# Designing a helical minibinder for a PAS fold-4 domain protein

The target was a PAS fold-4 domain-containing protein from Domibacillus, possibly a single domain of it. The site spanned a face of β-strands and the neighbouring loops and helices.

Target sequence: MDYTYKENNQNINNNTIDYKNLIAGPNRFVFKFVKKDNDFIHTFIEGEFLEKLGLSPSHIIGKSLHEFLPENQANQKHKFYELAWNGVPVNYEGYINGFHYLASLTPVVINSKIIEVNSIAIDITEYRKNSMKIQ

The binder was a three-helix protein of 92 residues.

Starting sequence: SLEELKKKIIKLFEDLIEYHEKIKKDLNDEYKEKKESDDSDDDEIKQLEKFIKLNKLRLDYLKDMLKAVENGDDFDEINKKYFAKYMKVIKE

A model of the two together, with the target as the first chain:
Amino acid sequence: MDYTYKENNQNINNNTIDYKNLIAGPNRFVFKFVKKDNDFIHTFIEGEFLEKLGLSPSHIIGKSLHEFLPENQANQKHKFYELAWNGVPVNYEGYINGFHYLASLTPVVINSKIIEVNSIAIDITEYRKNSMKIQ
Amino acid sequence: SLEELKKKIIKLFEDLIEYHEKIKKDLNDEYKEKKESDDSDDDEIKQLEKFIKLNKLRLDYLKDMLKAVENGDDFDEINKKYFAKYMKVIKE
């Protein structure tokens, strides 16, 4: 019987516990967002890769995409955030400040409702360079 | 080296697979509870069925990504393939 599972689902403790192992890895950062009104607000961000992109948690937590990204990038990512908020486990590749990354957005479902999106961004710059050399 | 780079990325996808296996268990458990409950909301059950399908597709995606990393392949075709599969489920 999994009584602990039921309590965690209702208390939203999943937000911090589920991502600890993912944060520990190099060349990545994790972030979370929720929908507020017709926009998405970042509630968590941490990881070594964030610094390489020239971004800091203090400029992202509590902010929407348009508050820290150029208009075209913010608009593009907002479309992916919308899909994730509707249940799609979105993956997309991007490029910022000399780095290629793969973003993975995962809706968190509790009691048949999406309560947040947990996300990870992975530095694939060197992988992509080596993949292009093979081709 | 390329092999060291592949190992780091593979480990990351393995961690994501483990995370989504936990999600799979949680969704299946909630689905069983709703199905066993008297007169559960049909819309909630349908929504859970969609989330279960989407999570299974995500697990398949991650496994294909692992193979791609092992082979040194880019991700373009895998990303396109699974985006189409996700959208098909959403439209059901």

All structures and outcomes were computed, not measured. Each trial made one replacement in the template, meaning the best design up to that point.

## Contacts around target N91, E93 and the Y127 helix

Relative to the template, Y to H at position 61 seemed to leave predicted complex formation unaffected. In binder helix 2, Y61 had rested against target N91. Histidine kept that contact and added a hydrogen bond to it, while binder E30 and R58 each lost one elsewhere. The smaller ring apparently served as well, and the template was retained.

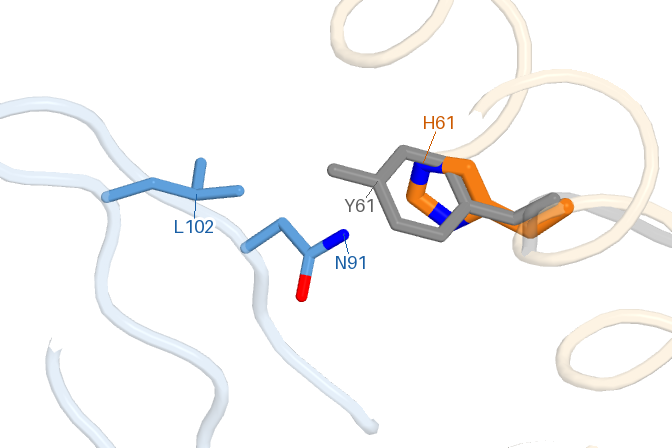
Y to H at position 61 beside target N91 and L102, with the old side chain gray, the new one orange and target residues blue. The close-ups each come from a single predicted structure, whose polar contacts are dashed; the text counts only contacts that most of the models share.

The second trial examined N to D at position 79, which greatly diminished predicted binding. In helix 3, N79 had formed a hydrogen bond with target E93. Aspartate could repel that glutamate, although the variant's pose was too uncertain to confirm this.

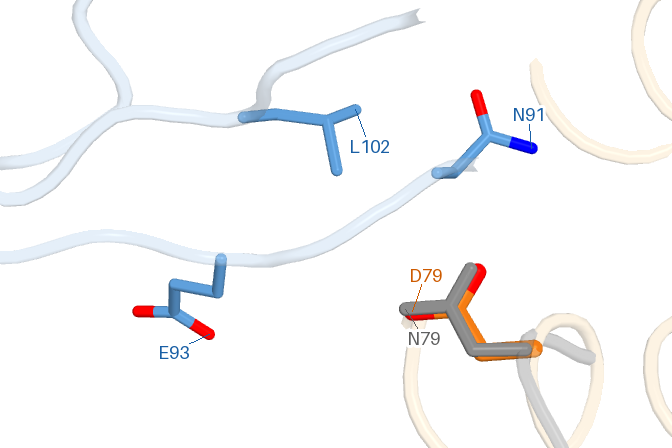
N to D at position 79, with target N91, E93 and L102.

After L to G at position 2, modelled binding was reduced. Leucine, at the start of helix 1, had leaned against target N130, which glycine scarcely reached. Both the lost contact and glycine's poor helix propensity may have contributed.

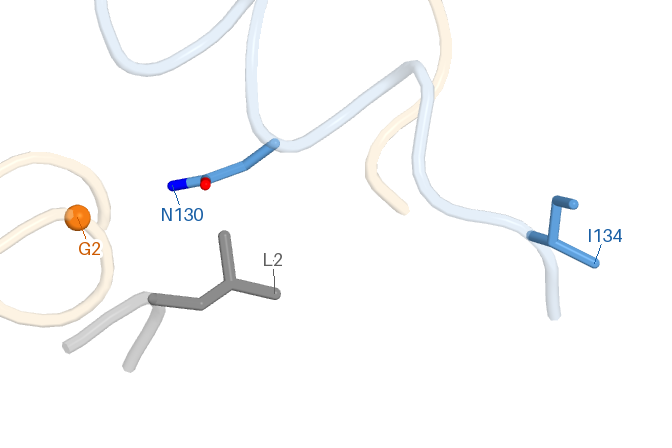
L to G at position 2, with target N130 and I134.

Introducing Y to A at position 61 decreased predicted affinity. Alanine made no lasting contact with the target, and hydrogen bonds from binder R58 to target T106 and from the binder A68 backbone to target Y127 disappeared. A methyl group was evidently too short to stand in for a ring at target N91.

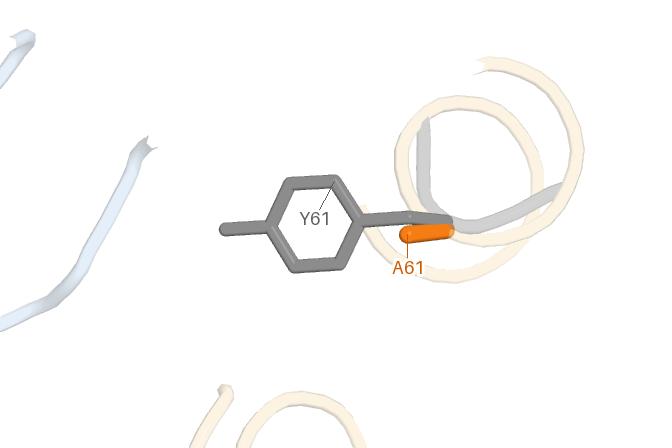
Y to A at position 61, with the old binder laid onto the new pose and no target residue near enough to draw.

Versus the template, the variant with F to I at position 75 was predicted to be a much weaker binder. F75, in helix 3, had lain against target Y127. Branched isoleucine may have been a poor substitute in this aromatic pair, but no reliable pose emerged to test the idea.

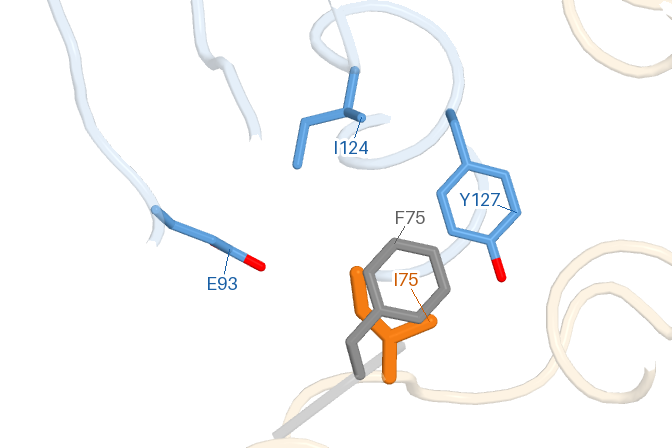
F to I at position 75, with target E93, I124 and Y127.

## The strand face and its flanks

Replacing E with D at position 30 seemed to leave modelled complex formation unaffected. From helix 1, E30 had hydrogen-bonded to the backbone of target loop residues N111 and S112 and to the S112 side chain. The shorter aspartate held no steady contact, suggesting that these bonds contributed little. The template kept E30.

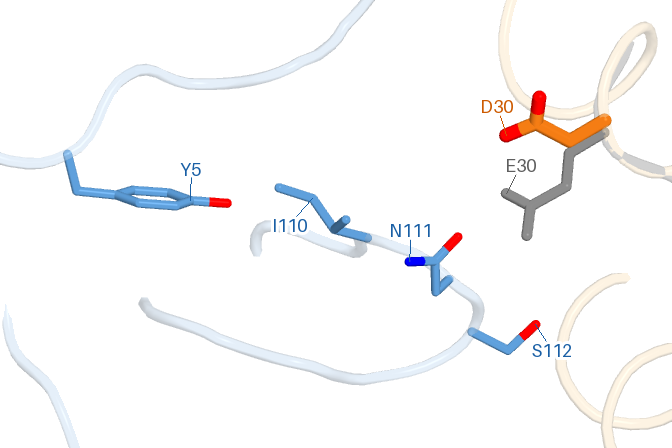
E to D at position 30, with target Y5, I110, N111 and S112.

The next trial examined L to F at position 12, and predicted binding was enhanced. In helix 1, leucine had covered target strand residues I120 and I122. Phenylalanine kept both and also reached target R28, which now formed a salt bridge with binder D15. An aromatic ring can suit both aliphatic side chains and arginine, which plausibly explained the gain. This variant became the template.

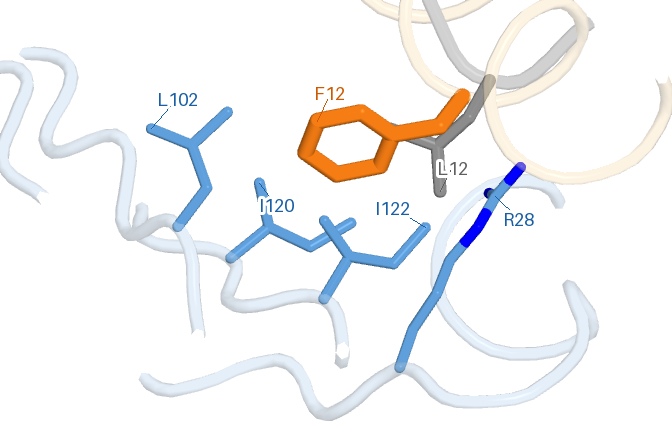
L to F at position 12, with target R28, L102, I120 and I122.

After A to L at position 68, computed binding was sharply reduced. The backbone of A68, in helix 2, had hydrogen-bonded to target Y127. With leucine only a glancing contact remained, and binder R58 lost bonds to the backbone of target P89 and L105. The added bulk may have disturbed how the binder sat.

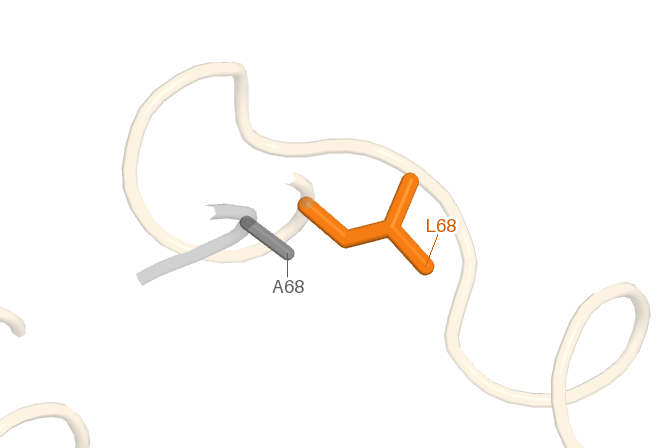
A to L at position 68, with no target residue close enough to draw.

Introducing E to S at position 30 left predicted affinity essentially unchanged, and the template stood. Like aspartate, serine gave up the contacts with target N111 and S112. Neither glutamate's reach nor its charge appeared necessary, perhaps because water bonds equally well to such a loop.

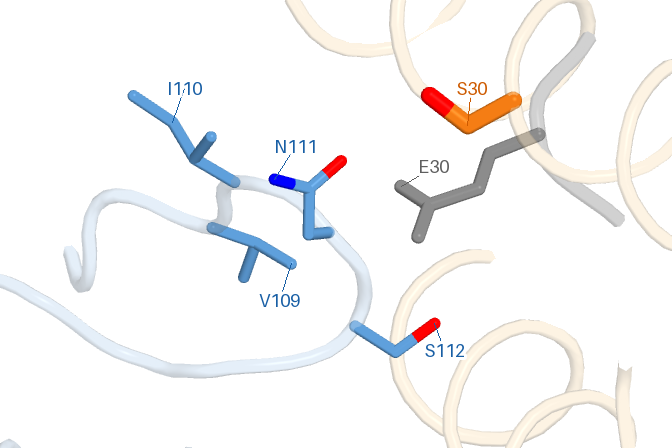
E to S at position 30, with target V109, I110, N111 and S112.

Versus the F12 template, the variant with N to D at position 79 was predicted to be far weaker. Here N79 had only brushed target N91, E93 and L102. With aspartate, those contacts faded, the pose shifted, and the backbones of binder A68 and D73 lost their bonds to target Y127. Since N79 had no bond to lose this time, repulsion from target E93 was the likelier explanation for both aspartate results.

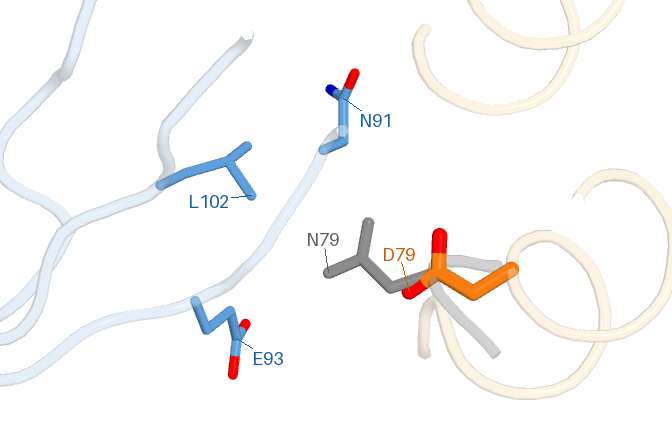
N to D at position 79 in the F12 template, with target N91, E93 and L102.

Relative to the template, F to Y at position 51 seemed to favor complex formation in the model. Both rings, projecting from helix 2, lay against target V109 and I114. The added hydroxyl made no evident hydrogen bond, and binder L5 lost contact with target Y127, so the contacts did not explain the gain. Y51 joined F12 in the template.

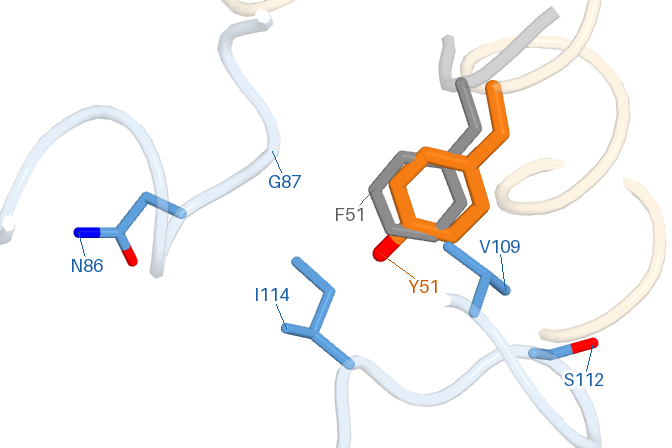
F to Y at position 51, with target N86, G87, V109, S112 and I114.

The following trial examined M to K at position 87, which diminished predicted binding. Methionine in helix 3 had made a hydrophobic contact with target L83, whereas lysine found no stable partner. Its charged tip probably preferred water to a leucine surface.

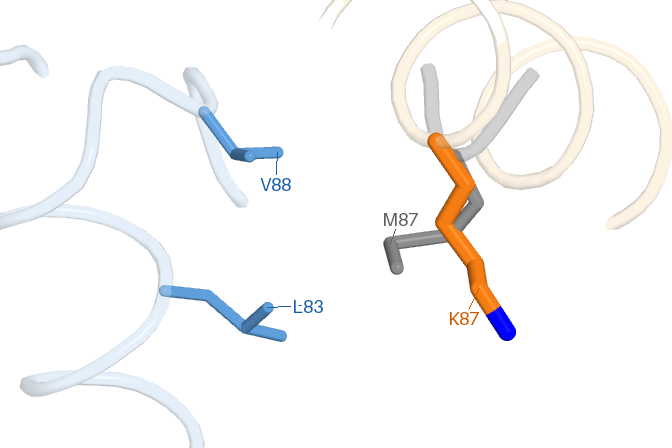
M to K at position 87, with target L83 and V88.

After F to N at position 12, modelled binding was about unchanged. Asparagine gave up target I120 but still touched R28 and I122, and it hydrogen-bonded to target R28 and the P26 backbone. Polar bonds apparently made up for the lost hydrophobic surface. The template kept F12.

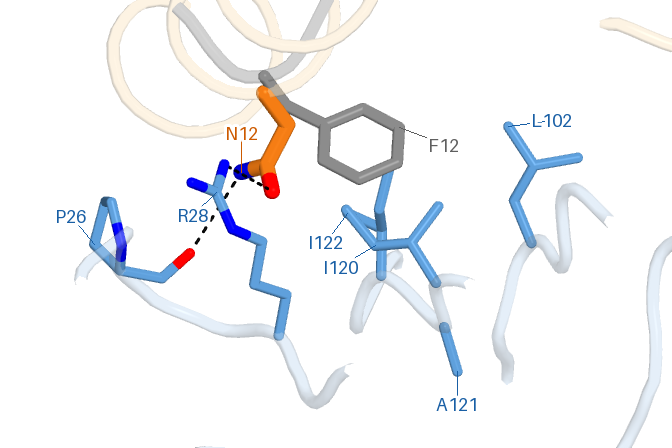
F to N at position 12, with target P26, R28, L102, I120, A121 and I122.

## The P89–N91 segment and surrounding contacts

Introducing R to W at position 58 greatly decreased predicted affinity. From helix 2, arginine had hydrogen-bonded to the backbone of target P89, V90 and L105 and to the side chains of N91, S104 and T106. Tryptophan exchanged this network for packing against target P89, V90 and N91, while binder Y19 lost contact with target T106. The large indole may have fitted the space poorly.

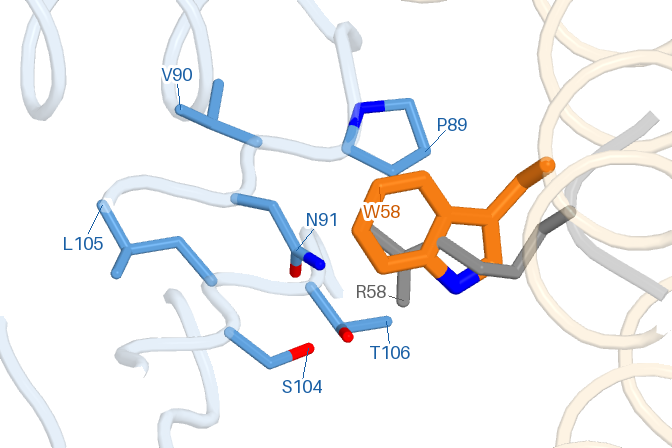
R to W at position 58, with target P89, V90, N91, S104, L105 and T106.

Versus the template, the variant with Y to K at position 61 was predicted to bind much more weakly. Lysine only grazed target N91. Target Y127 lost its contacts with binder A68, D73 and F75 and met L2, L5 and K6 of helix 1 instead. Alongside the histidine and alanine results, this suggested that a flat ring at position 61 helped seat the binder.

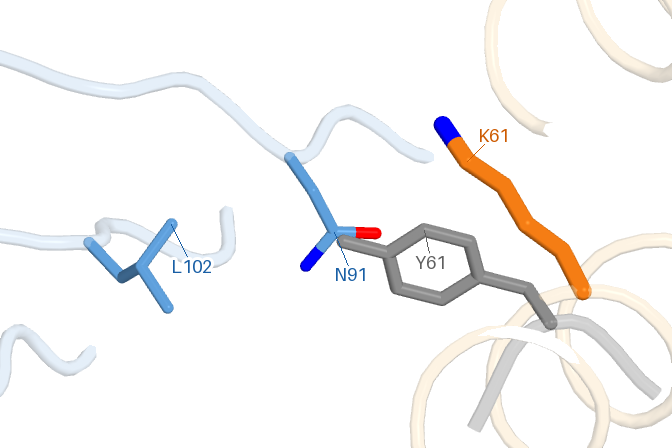
Y to K at position 61, with target N91 and L102.

Reverting F to L at position 12 seemed to disfavor modelled complex formation. Leucine kept target I120 and I122 and touched L22, but lost R28, and the salt bridge from binder D15 to R28 went too. Both phenylalanine and asparagine had engaged this arginine, which probably accounted for their advantage.

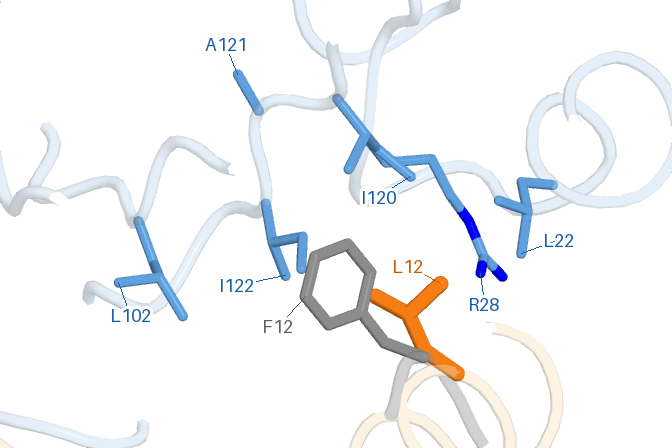
F to L at position 12, with target L22, R28, L102, I120, A121 and I122.

Another trial examined D to F at position 73, and predicted binding was greatly diminished. The backbone of D73, in the loop between helices 2 and 3, had hydrogen-bonded to target Y127. Phenylalanine hardly met that tyrosine, and binder Y19, E30 and R58 lost distant contacts. Aspartate often stabilizes turns, so the replacement may have altered the loop and the binder's placement.

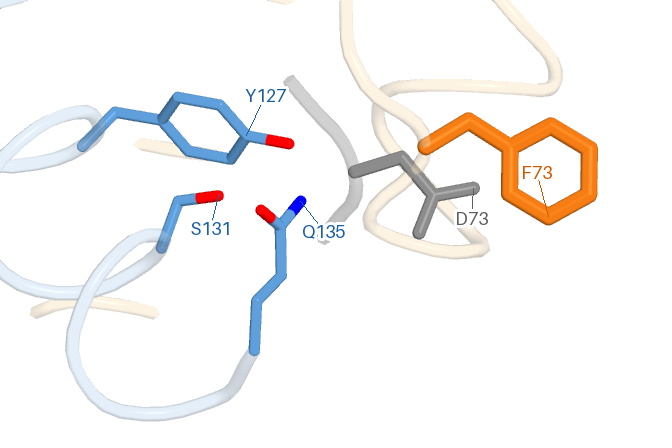
D to F at position 73, with target Y127, S131 and Q135.

After L to I at position 27, computed binding was reduced. Leucine in helix 1 had reached target V109, but isoleucine did not hold that contact, and binder Y19 parted from target Y19. Because the two residues are isomers, the position of the branch probably mattered more than hydrophobicity.

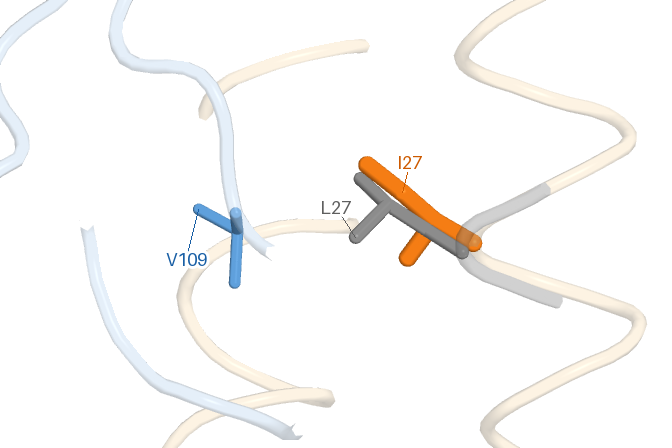
L to I at position 27, with target V109.

Introducing R to F at position 58 increased predicted affinity. Phenylalanine abandoned arginine's hydrogen bonds and lay against target P89, V90 and N91. Helix 1 gained contacts from I9, F12 and L16 to target I124, L102 and S104, respectively, although a few others were lost, including the bond from the binder A68 backbone to target Y127. Tryptophan had touched the same residues as phenylalanine, so contacts alone did not separate them. The smaller ring probably fitted better while avoiding the cost of burying arginine's charge. F58 was carried forward.

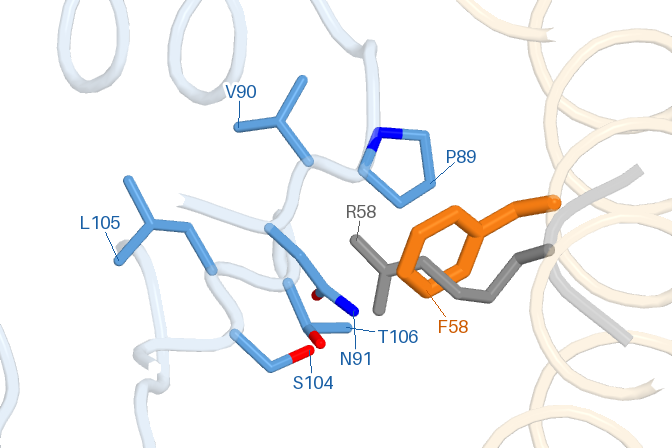
R to F at position 58, with target P89, V90, N91, S104, L105 and T106.

## What the target wants from a binder

The best design combined F12, Y51 and F58. It had a confidently modelled interface and was predicted to bind far better than the starting design.

Final sequence: SLEELKKKIIKFFEDLIEYHEKIKKDLNDEYKEKKESDDSDDDEIKQLEKYIKLNKLFLDYLKDMLKAVENGDDFDEINKKYFAKYMKVIKE

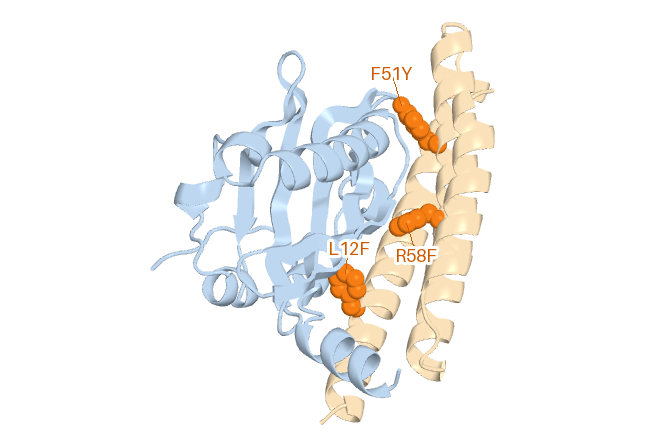
The final complex, with the target pale blue, the binder pale orange and side chains that differ from the start as orange spheres.

The predictions favored aromatic side chains across the strand face: phenylalanine at binder position 58 against target P89–N91, tyrosine at 51 against V109 and I114, and tyrosine or histidine at 61 against N91. Position 12 did best when it engaged target R28, through either phenylalanine or asparagine.

Around this centre, they favored keeping binder L2 against target N130, L27 against V109 and M87 near L83, together with A68, D73 and F75 near the Y127 helix. Position 30 tolerated shorter polar residues despite losing its hydrogen bonds.

The predictions argued most strongly against aspartate at binder position 79 near target E93, tryptophan at 58, lysine at 61, isoleucine at 75, and bulky hydrophobic replacements at 68 and 73.